# Mutations in a minibinder against a polymerase beta nucleotidyltransferase domain-containing protein

The target was a bacterial polymerase beta nucleotidyltransferase domain-containing protein.

Target sequence: MNMPSREISLYFKEKDEVIAVYLFGSYAQGKERAWSDVDIGVLFHLHNRATMRKKRTQYLTKLGRVLRKDIHIVILNTAGEELLKQVFAKGKCVLINDHQKHAHFRMVMFSRIADFDYYRRPMQAGLVKKVMEERTIG

Starting binder sequence: ELEMKMLEKEMTYEEIVEYLRKEAKKYGLDEEEVIEWLRKNYEAEKKGLKIPNFKMFKNKDNPDIFTAGMPYQLIKDGKIIVRILIYSQ

Here is the predicted structure of the unmutated complex.
Amino acid sequence: MNMPSREISLYFKEKDEVIAVYLFGSYAQGKERAWSDVDIGVLFHLHNRATMRKKRTQYLTKLGRVLRKDIHIVILNTAGEELLKQVFAKGKCVLINDHQKHAHFRMVMFSRIADFDYYRRPMQAGLVKKVMEERTIG
Amino acid sequence: ELEMKMLEKEMTYEEIVEYLRKEAKKYGLDEEEVIEWLRKNYEAEKKGLKIPNFKMFKNKDNPDIFTAGMPYQLIKDGKIIVRILIYSQ
Repeated sequence: MNMPSREISLYFKEKDEVIAVYLFGSYAQGKERAWSDVDIGVLFHLHNRATMRKKRTQYLTKLGRVLRKDIHIVILNTAGEELLKQVFAKGKCVLINDHQKHAHFRMVMFSRIADFDYYRRPMQAGLVKKVMEERTIG
Repeated sequence: ELEMKMLEKEMTYEEIVEYLRKEAKKYGLDEEEVIEWLRKNYEAEKKGLKIPNFKMFKNKDNPDIFTAGMPYQLIKDGKIIVRILIYSQ
């Protein structure tokens, strides 16, 4: 686990509102530069968008100071399909506070992503084999 | 550490059962619990009934390992086309 991942996990571990946290972007892929933002995805128990945005603002301030880097925080609860594909395919899950809710979110979003790809192009006989071998980065 | 798989394939019910027994063994799960979960969801879908389809399965040897399953469209366009999601860490 690289240093940003450890600090991110420690920061969010005691946050009751947080289901899970992902590192994505350049830091998750080991392609960061000195000035790269640390891209963080947060999955909340919360349902209210204004409340989630308020929490994100608090995290930006406090966690940015801990990391001594610019950070970017995405609310995964309302993220679009293309961003979720990036987070799940190339990101790293650095913390899970609630395994059941995290697993459910992943499975629902994974099925939505698969449905979206299916309707954009014809389904082929070999598609199932490719999807069955798909793995998250962990 | 994290593994997400989706099976989407035309299969007989017996082939689905065989696949899930292998997955259950791989992840240290109770095979009969997994197969009963499949059966309940398959029968519900045949009848057009909605039942809770998401389930967390206990690893027999390690309580820190979680496996979840969600059957998600077991019958499509009049065919048995299985879409089952398995999540494990």

All structures and binding effects were predicted from computer models, and none was measured.

## The binder's sheet and the target's helical face

The first design introduced Y87E into binder strand 4, where the tyrosine lay against target A103 and M107. Predicted affinity was essentially unchanged, so the starting binder remained the parent sequence, the best so far and the basis for the next comparison. The glutamate formed a salt bridge with target R106, which may have offset the lost nonpolar contact.

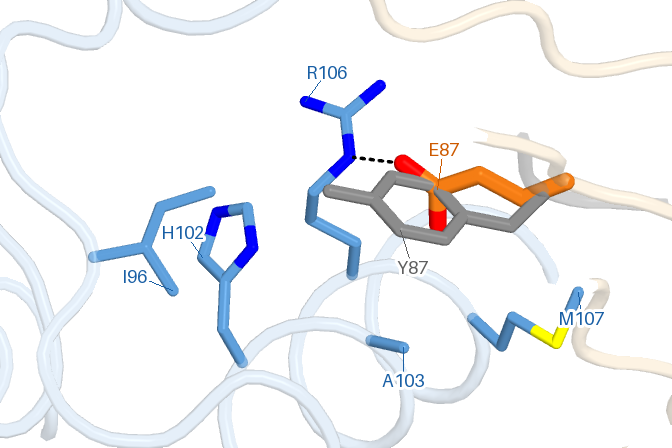
Y87E near target A103, R106 and M107, with the old side chain in gray, the new one in orange and target residues in blue. Dashes in these pictures mark polar contacts in a single prediction; a bond that most other predictions lack is treated as absent in the text.

M70K replaced a strand 3 methionine that contacted target M107 and V108. The design came out behind in the prediction and could not be placed reliably on the target. A charged amine was probably a poor partner for these nonpolar side chains.

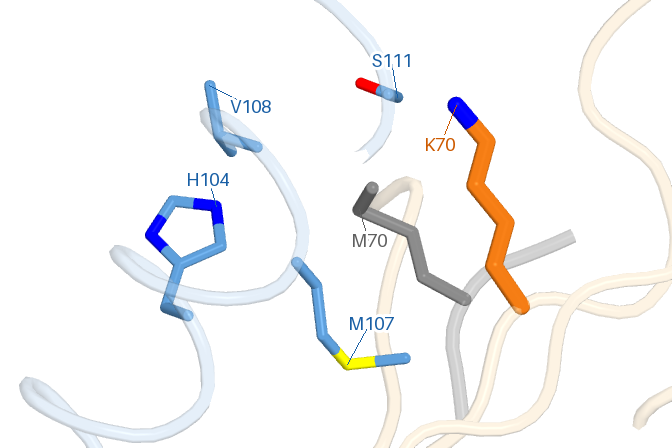
M70K overlaid on the parent pose, with target H104, M107, V108 and S111.

In strand 1, M4E altered a methionine resting on target R106, M107 and F110. The mutation was predicted to diminish binding, and no dependable bound arrangement emerged. Despite the nearby arginine, burying a carboxylate beside methionine and phenylalanine was likely costly.

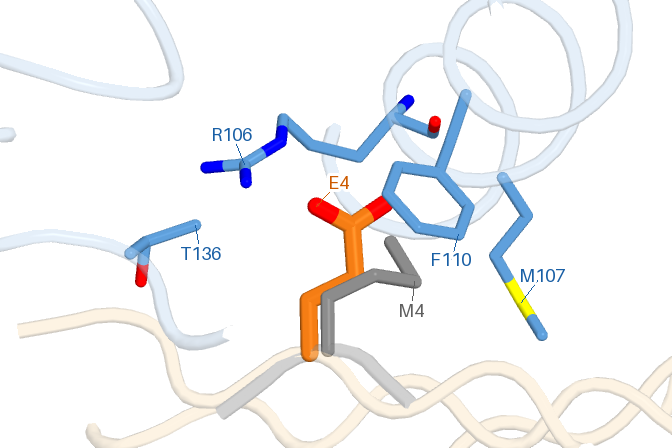
M4E overlaid on the parent pose, with target R106, M107 and F110.

K26L+M70A+L85K changed a helix 1 lysine with no consistent target contact, the methionine beside target M107 and V108, and a strand 4 leucine touching target M107, F110 and S111. Predicted affinity was lower. The binder's placement became uncertain, plausibly because hydrophobic cover over target M107 was removed, although the individual effects could not be separated.

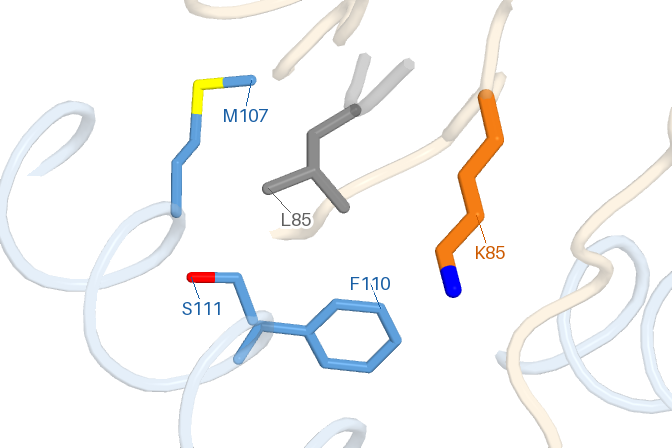
L85K overlaid on the parent pose, with target M107, F110 and S111.

F66V shortened a strand 3 side chain that leaned on target H99. The design came out level in the prediction and was not retained. Valine made no persistent target contact, suggesting that the ring had contributed little.

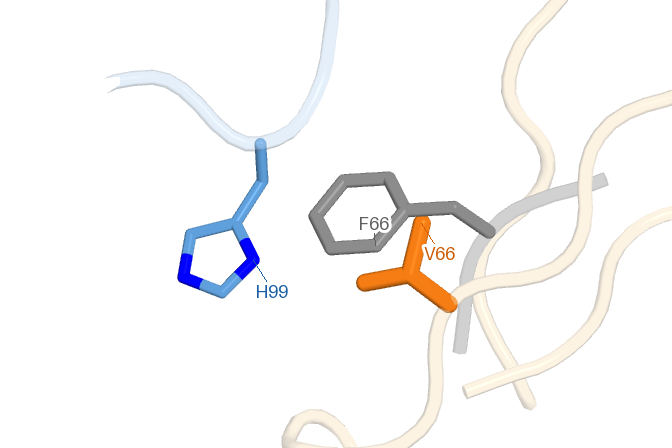
F66V beside target H99.

Further along strand 3, Y72Q replaced a tyrosine lying against target S111 and D115. This gave a predicted gain, and the design became the parent sequence. Glutamine hydrogen-bonded to target S111 and the binder shifted, so that its K5 formed a salt bridge with target E134 and its M6 made a backbone hydrogen bond with target R135. The smaller polar side chain may have allowed a better seating, outweighing some lost packing and the approach of binder E23 to the like-charged target E134.

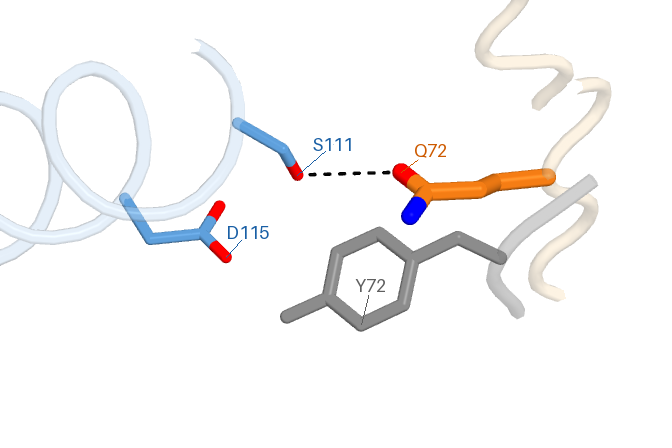
Y72Q with target S111 and D115.

G69I added a side chain to a strand 3 glycine that only grazed target M107. Predicted affinity was much higher, and the mutation was carried forward with Y72Q. Isoleucine likewise made only marginal contact, while binder K76 and Q89 gained packing against target Y118 and H99, respectively. These contacts did not explain so large a gain. One possibility is a more stable sheet, since β-branched residues favor strands far more than glycine does.

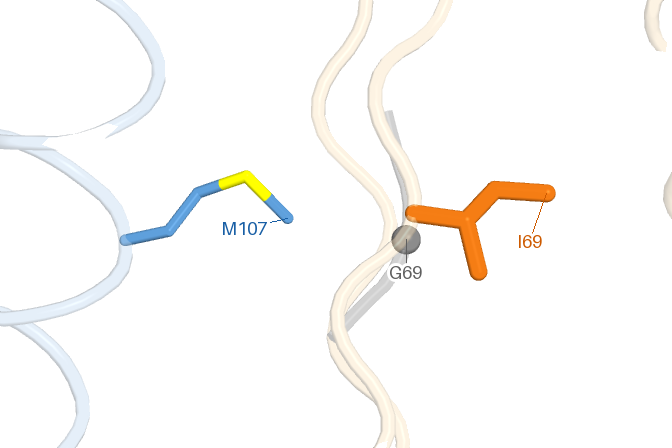
G69I near target M107.

## The surface around target A103 and R106

Y87E was revisited in this parent sequence, where the tyrosine touched target A103, R106 and M107. Again the prediction showed no appreciable change, and the mutation was left out. Glutamate paired with target R106 but gave up the other two residues, apparently another even exchange of packing for charge attraction.

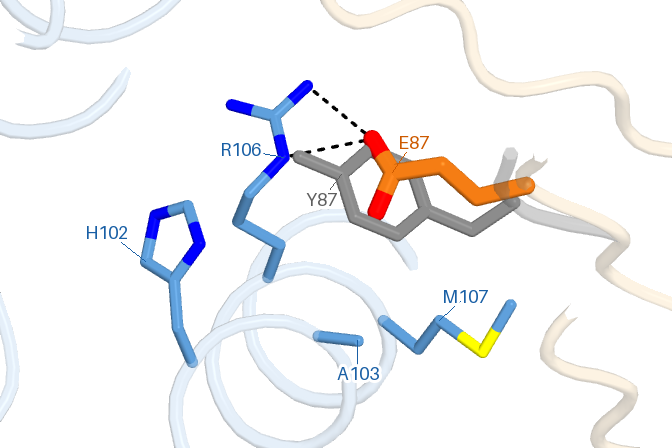
Y87E with target H102, A103, R106 and M107.

M4F put an aromatic ring in place of the methionine that contacted target R106, M107 and F110. The result was a large predicted loss. Phenylalanine kept the latter two contacts and a backbone hydrogen bond to target I137, but lost target R106. Together with M4E, this suggested that the site needed a flexible, unbranched shape as well as hydrophobicity.

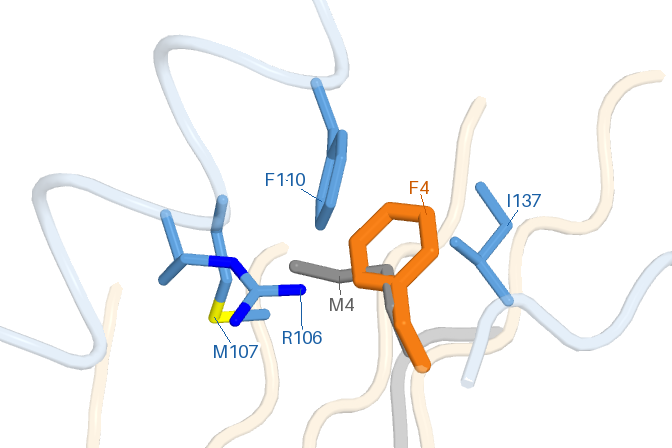
M4F with target R106, M107, F110 and I137.

F54L changed a binder loop residue whose ring spanned target Q100, A103, H104 and M107. This design came out far behind in the prediction. Leucine reached only H104 and M107 of that group, and was probably too small to cover the same stretch of helix.

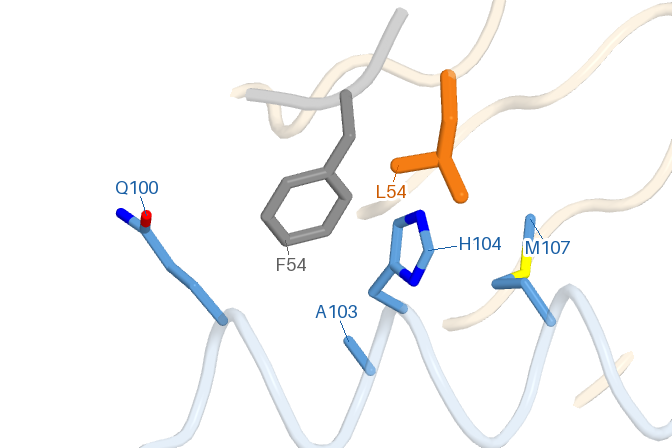
F54L with target Q100, A103, H104 and M107.

Y87Q substituted a neutral amide for the tyrosine on target A103, R106 and M107. Predicted affinity stayed about the same, and the parent sequence was kept. Glutamine hydrogen-bonded to target R106 without preserving the ring's packing. As with glutamate, a polar interaction seemed to compensate but added no net benefit.

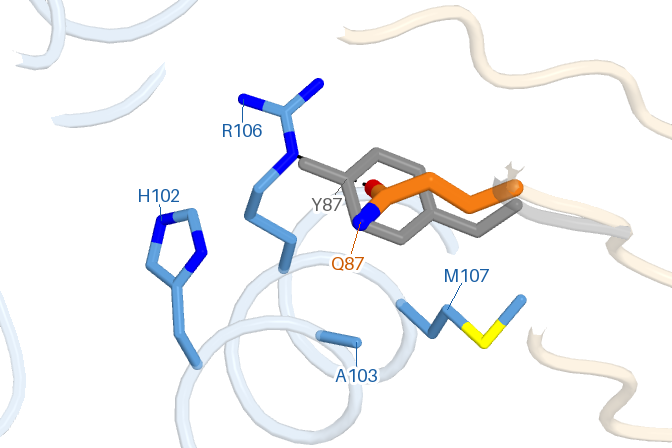
Y87Q with target H102, A103, R106 and M107.

A68F enlarged a strand 3 alanine that sat against target M107. It was predicted to diminish binding. The ring additionally reached target H99, Q100 and A103, but binder M56 lost its contacts with H99 and Q100, and binder Q89 its packing against H99. The added bulk appeared to displace neighbors that already served this surface.

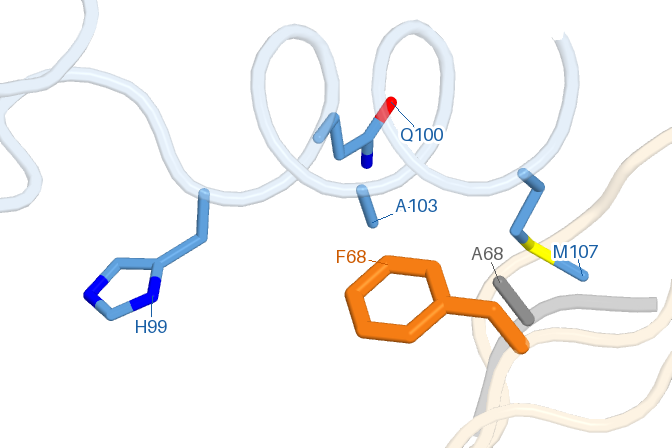
A68F with target H99, Q100, A103 and M107.

N41Q+L74V+Y87H combined mutations at two positions without lasting target contact, in helix 2 and strand 3, with replacement of the tyrosine on target A103, R106 and M107. The design came out ahead in the prediction, and all three mutations entered the parent sequence. Histidine retained the tyrosine's packing and added a hydrogen bond to target R106, while binder Q41 and V74 stayed out of the interface. Binder L2 gained contact with target H102 and R106, whereas binder M6 and L85 lost target F110. A ring that both packed and hydrogen-bonded may have helped, but no design isolated Y87H.

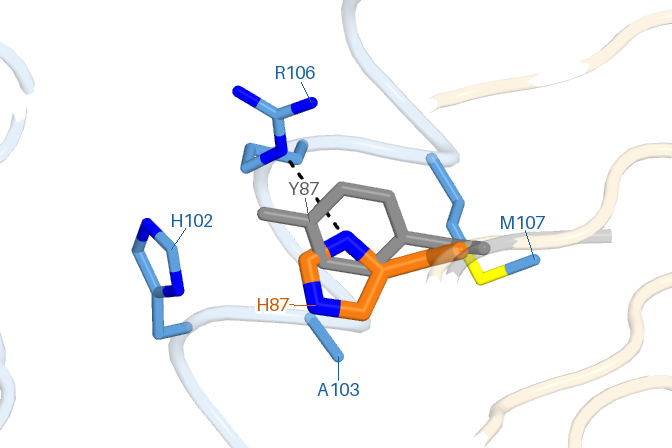
Y87H with target H102, A103, R106 and M107.

## The rim and center of the interface

At the binder's C terminus, Q89Y replaced a glutamine that touched and hydrogen-bonded to target H99. A predicted loss followed. Tyrosine contacted target I96, H99 and A103, with hydrogen bonds to target H102 and the helix backbone, while binder F66 lost H99. The contacts did not account for the outcome, particularly as F66 had earlier seemed dispensable.

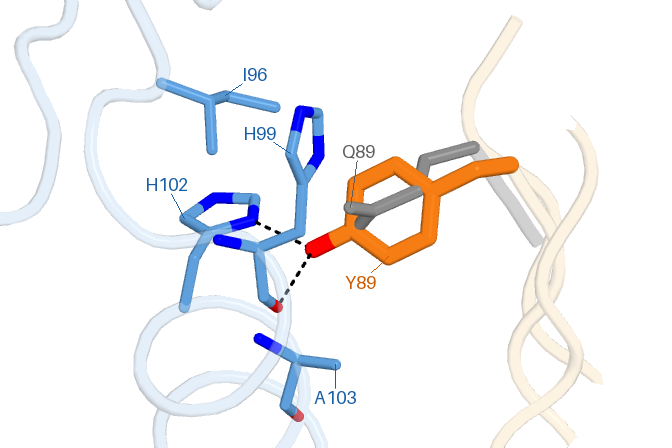
Q89Y with target I96, H99, H102 and A103.

L85K was next made alone, at a leucine that now rested on target M107. Predicted affinity was much lower, and modelling gave no trustworthy placement of the binder. As with M70K, the likely cause was a charge introduced against the nonpolar center of the site.

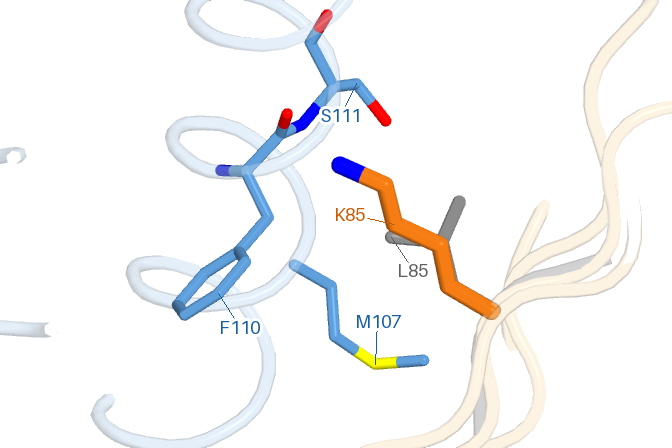
L85K superimposed on the parent pose, with target M107, F110 and S111.

M6D+M56T+Q89T altered three strands. Binder M6 had contacted target A114 and I137 and bonded to the backbone of target R135, binder M56 had touched target H99 and Q100, and binder Q89 had engaged H99. The combination was predicted to diminish binding sharply. The binder moved, its D6 and T89 had no stable partners, and its T56 hydrogen-bonded to target Q100. Short polar side chains probably could not replace the reach and packing of the originals, though no single mutation could be blamed.

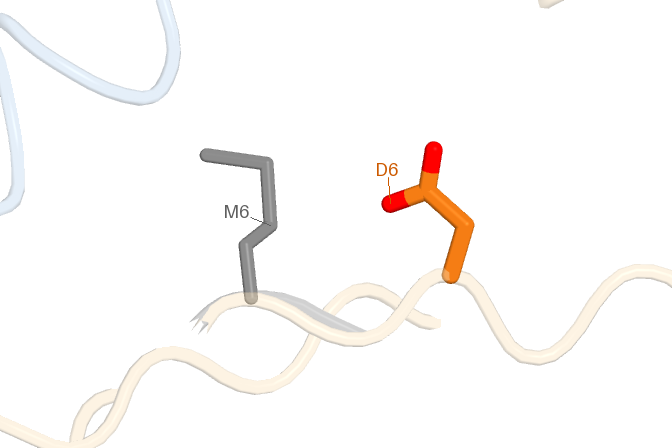
M6D with the earlier binder overlaid on the new pose and no target residue near enough to draw.

L2A+F54Y+K76D changed a leucine on target C93, H102 and R106, the phenylalanine on target Q100, A103, H104 and M107, and a lysine lying against target Y118 near the like-charged R121. The predicted loss was large. Binder A2 only brushed target G138, and binder Y54 lost target Q100 and A103, as leucine had at that position. Binder D76 kept contact with target Y118 and hydrogen-bonded to it, while binder D77 lost its own such bond. Reduced packing at positions 2 and 54 was a plausible cause, but the effects were not separated.

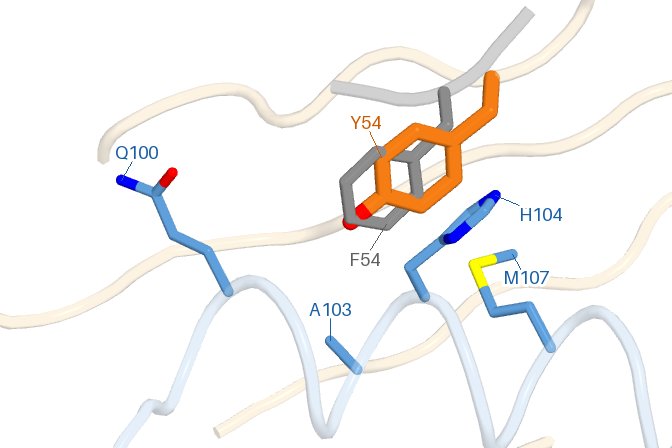
F54Y with target Q100, A103, H104 and M107.

## The target's C-terminal tail

E23R reversed the charge of a helix 1 glutamate lying close to target E134. The prediction placed the design level with the parent sequence, which was retained. Arginine turned the like-charge pairing into a salt bridge, and binder K5 gained a hydrogen bond to target T136. Such interactions may be worth little on a tail that is probably mobile and exposed to water.

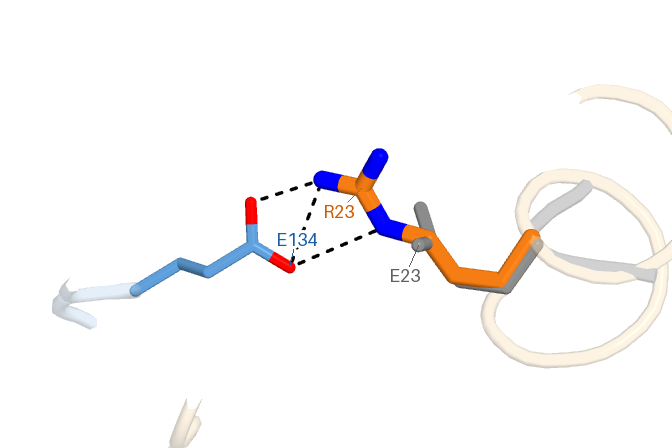
E23R beside target E134.

E3D shortened a strand 1 glutamate that touched target T136. Predicted affinity was comparable, and the mutation was not adopted. Aspartate made no regular target contact, and binder H87 lost its hydrogen bond to target R106, while binder Q89 gained interactions with target I96, H99 and H102. These changes may have roughly cancelled.

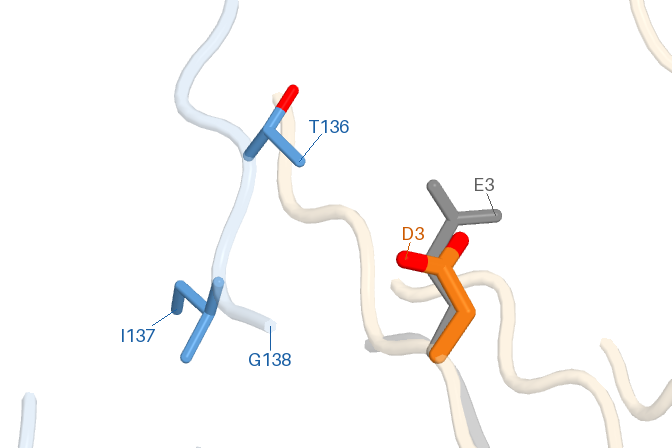
E3D with target T136, I137 and G138.

## The interface as a whole

The best design carried N41Q+G69I+Y72Q+L74V+Y87H and came out far ahead of the starting binder in the prediction, with a confidently modelled interface.

Best binder sequence: ELEMKMLEKEMTYEEIVEYLRKEAKKYGLDEEEVIEWLRKQYEAEKKGLKIPNFKMFKNKDNPDIFTAIMPQQVIKDGKIIVRILIHSQ

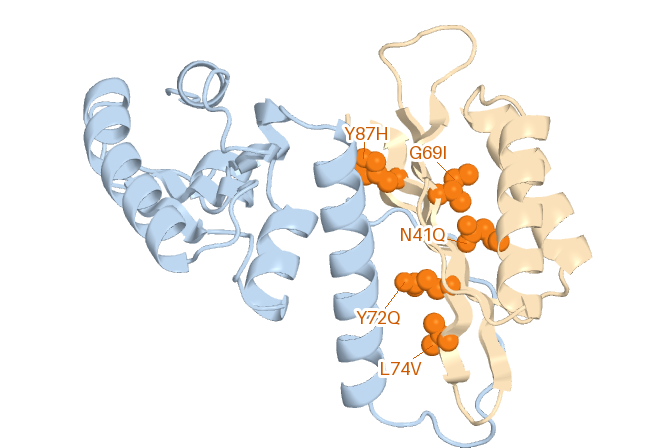
The whole final complex, with the target in pale blue, the binder in pale orange and side chains that differ from the start as orange spheres.

The predictions favored a binder that covered target M107 and its helical neighbors with well-fitted nonpolar side chains: flexible methionines at binder positions 4 and 70, phenylalanine at 54, leucine at 85 and a small residue at 68. Isoleucine was strongly preferred to glycine at 69, perhaps as support for the sheet. Around this center, they favored glutamine at 72 facing target S111 and glutamine over tyrosine at 89 facing target H99. Position 87 accepted either ring packing or a polar link to target R106, and the best design's histidine supplied both. That design also held the target's tail through backbone hydrogen bonds from binder M4 and M6, and kept a salt bridge from binder R83 to target D115.

The predictions disfavored charges at binder positions 4, 70 and 85, aromatic bulk at 4, 68 and 89, and a smaller side chain at 54. Additional contacts alone, including a peripheral salt bridge to target E134, did not ensure higher predicted affinity.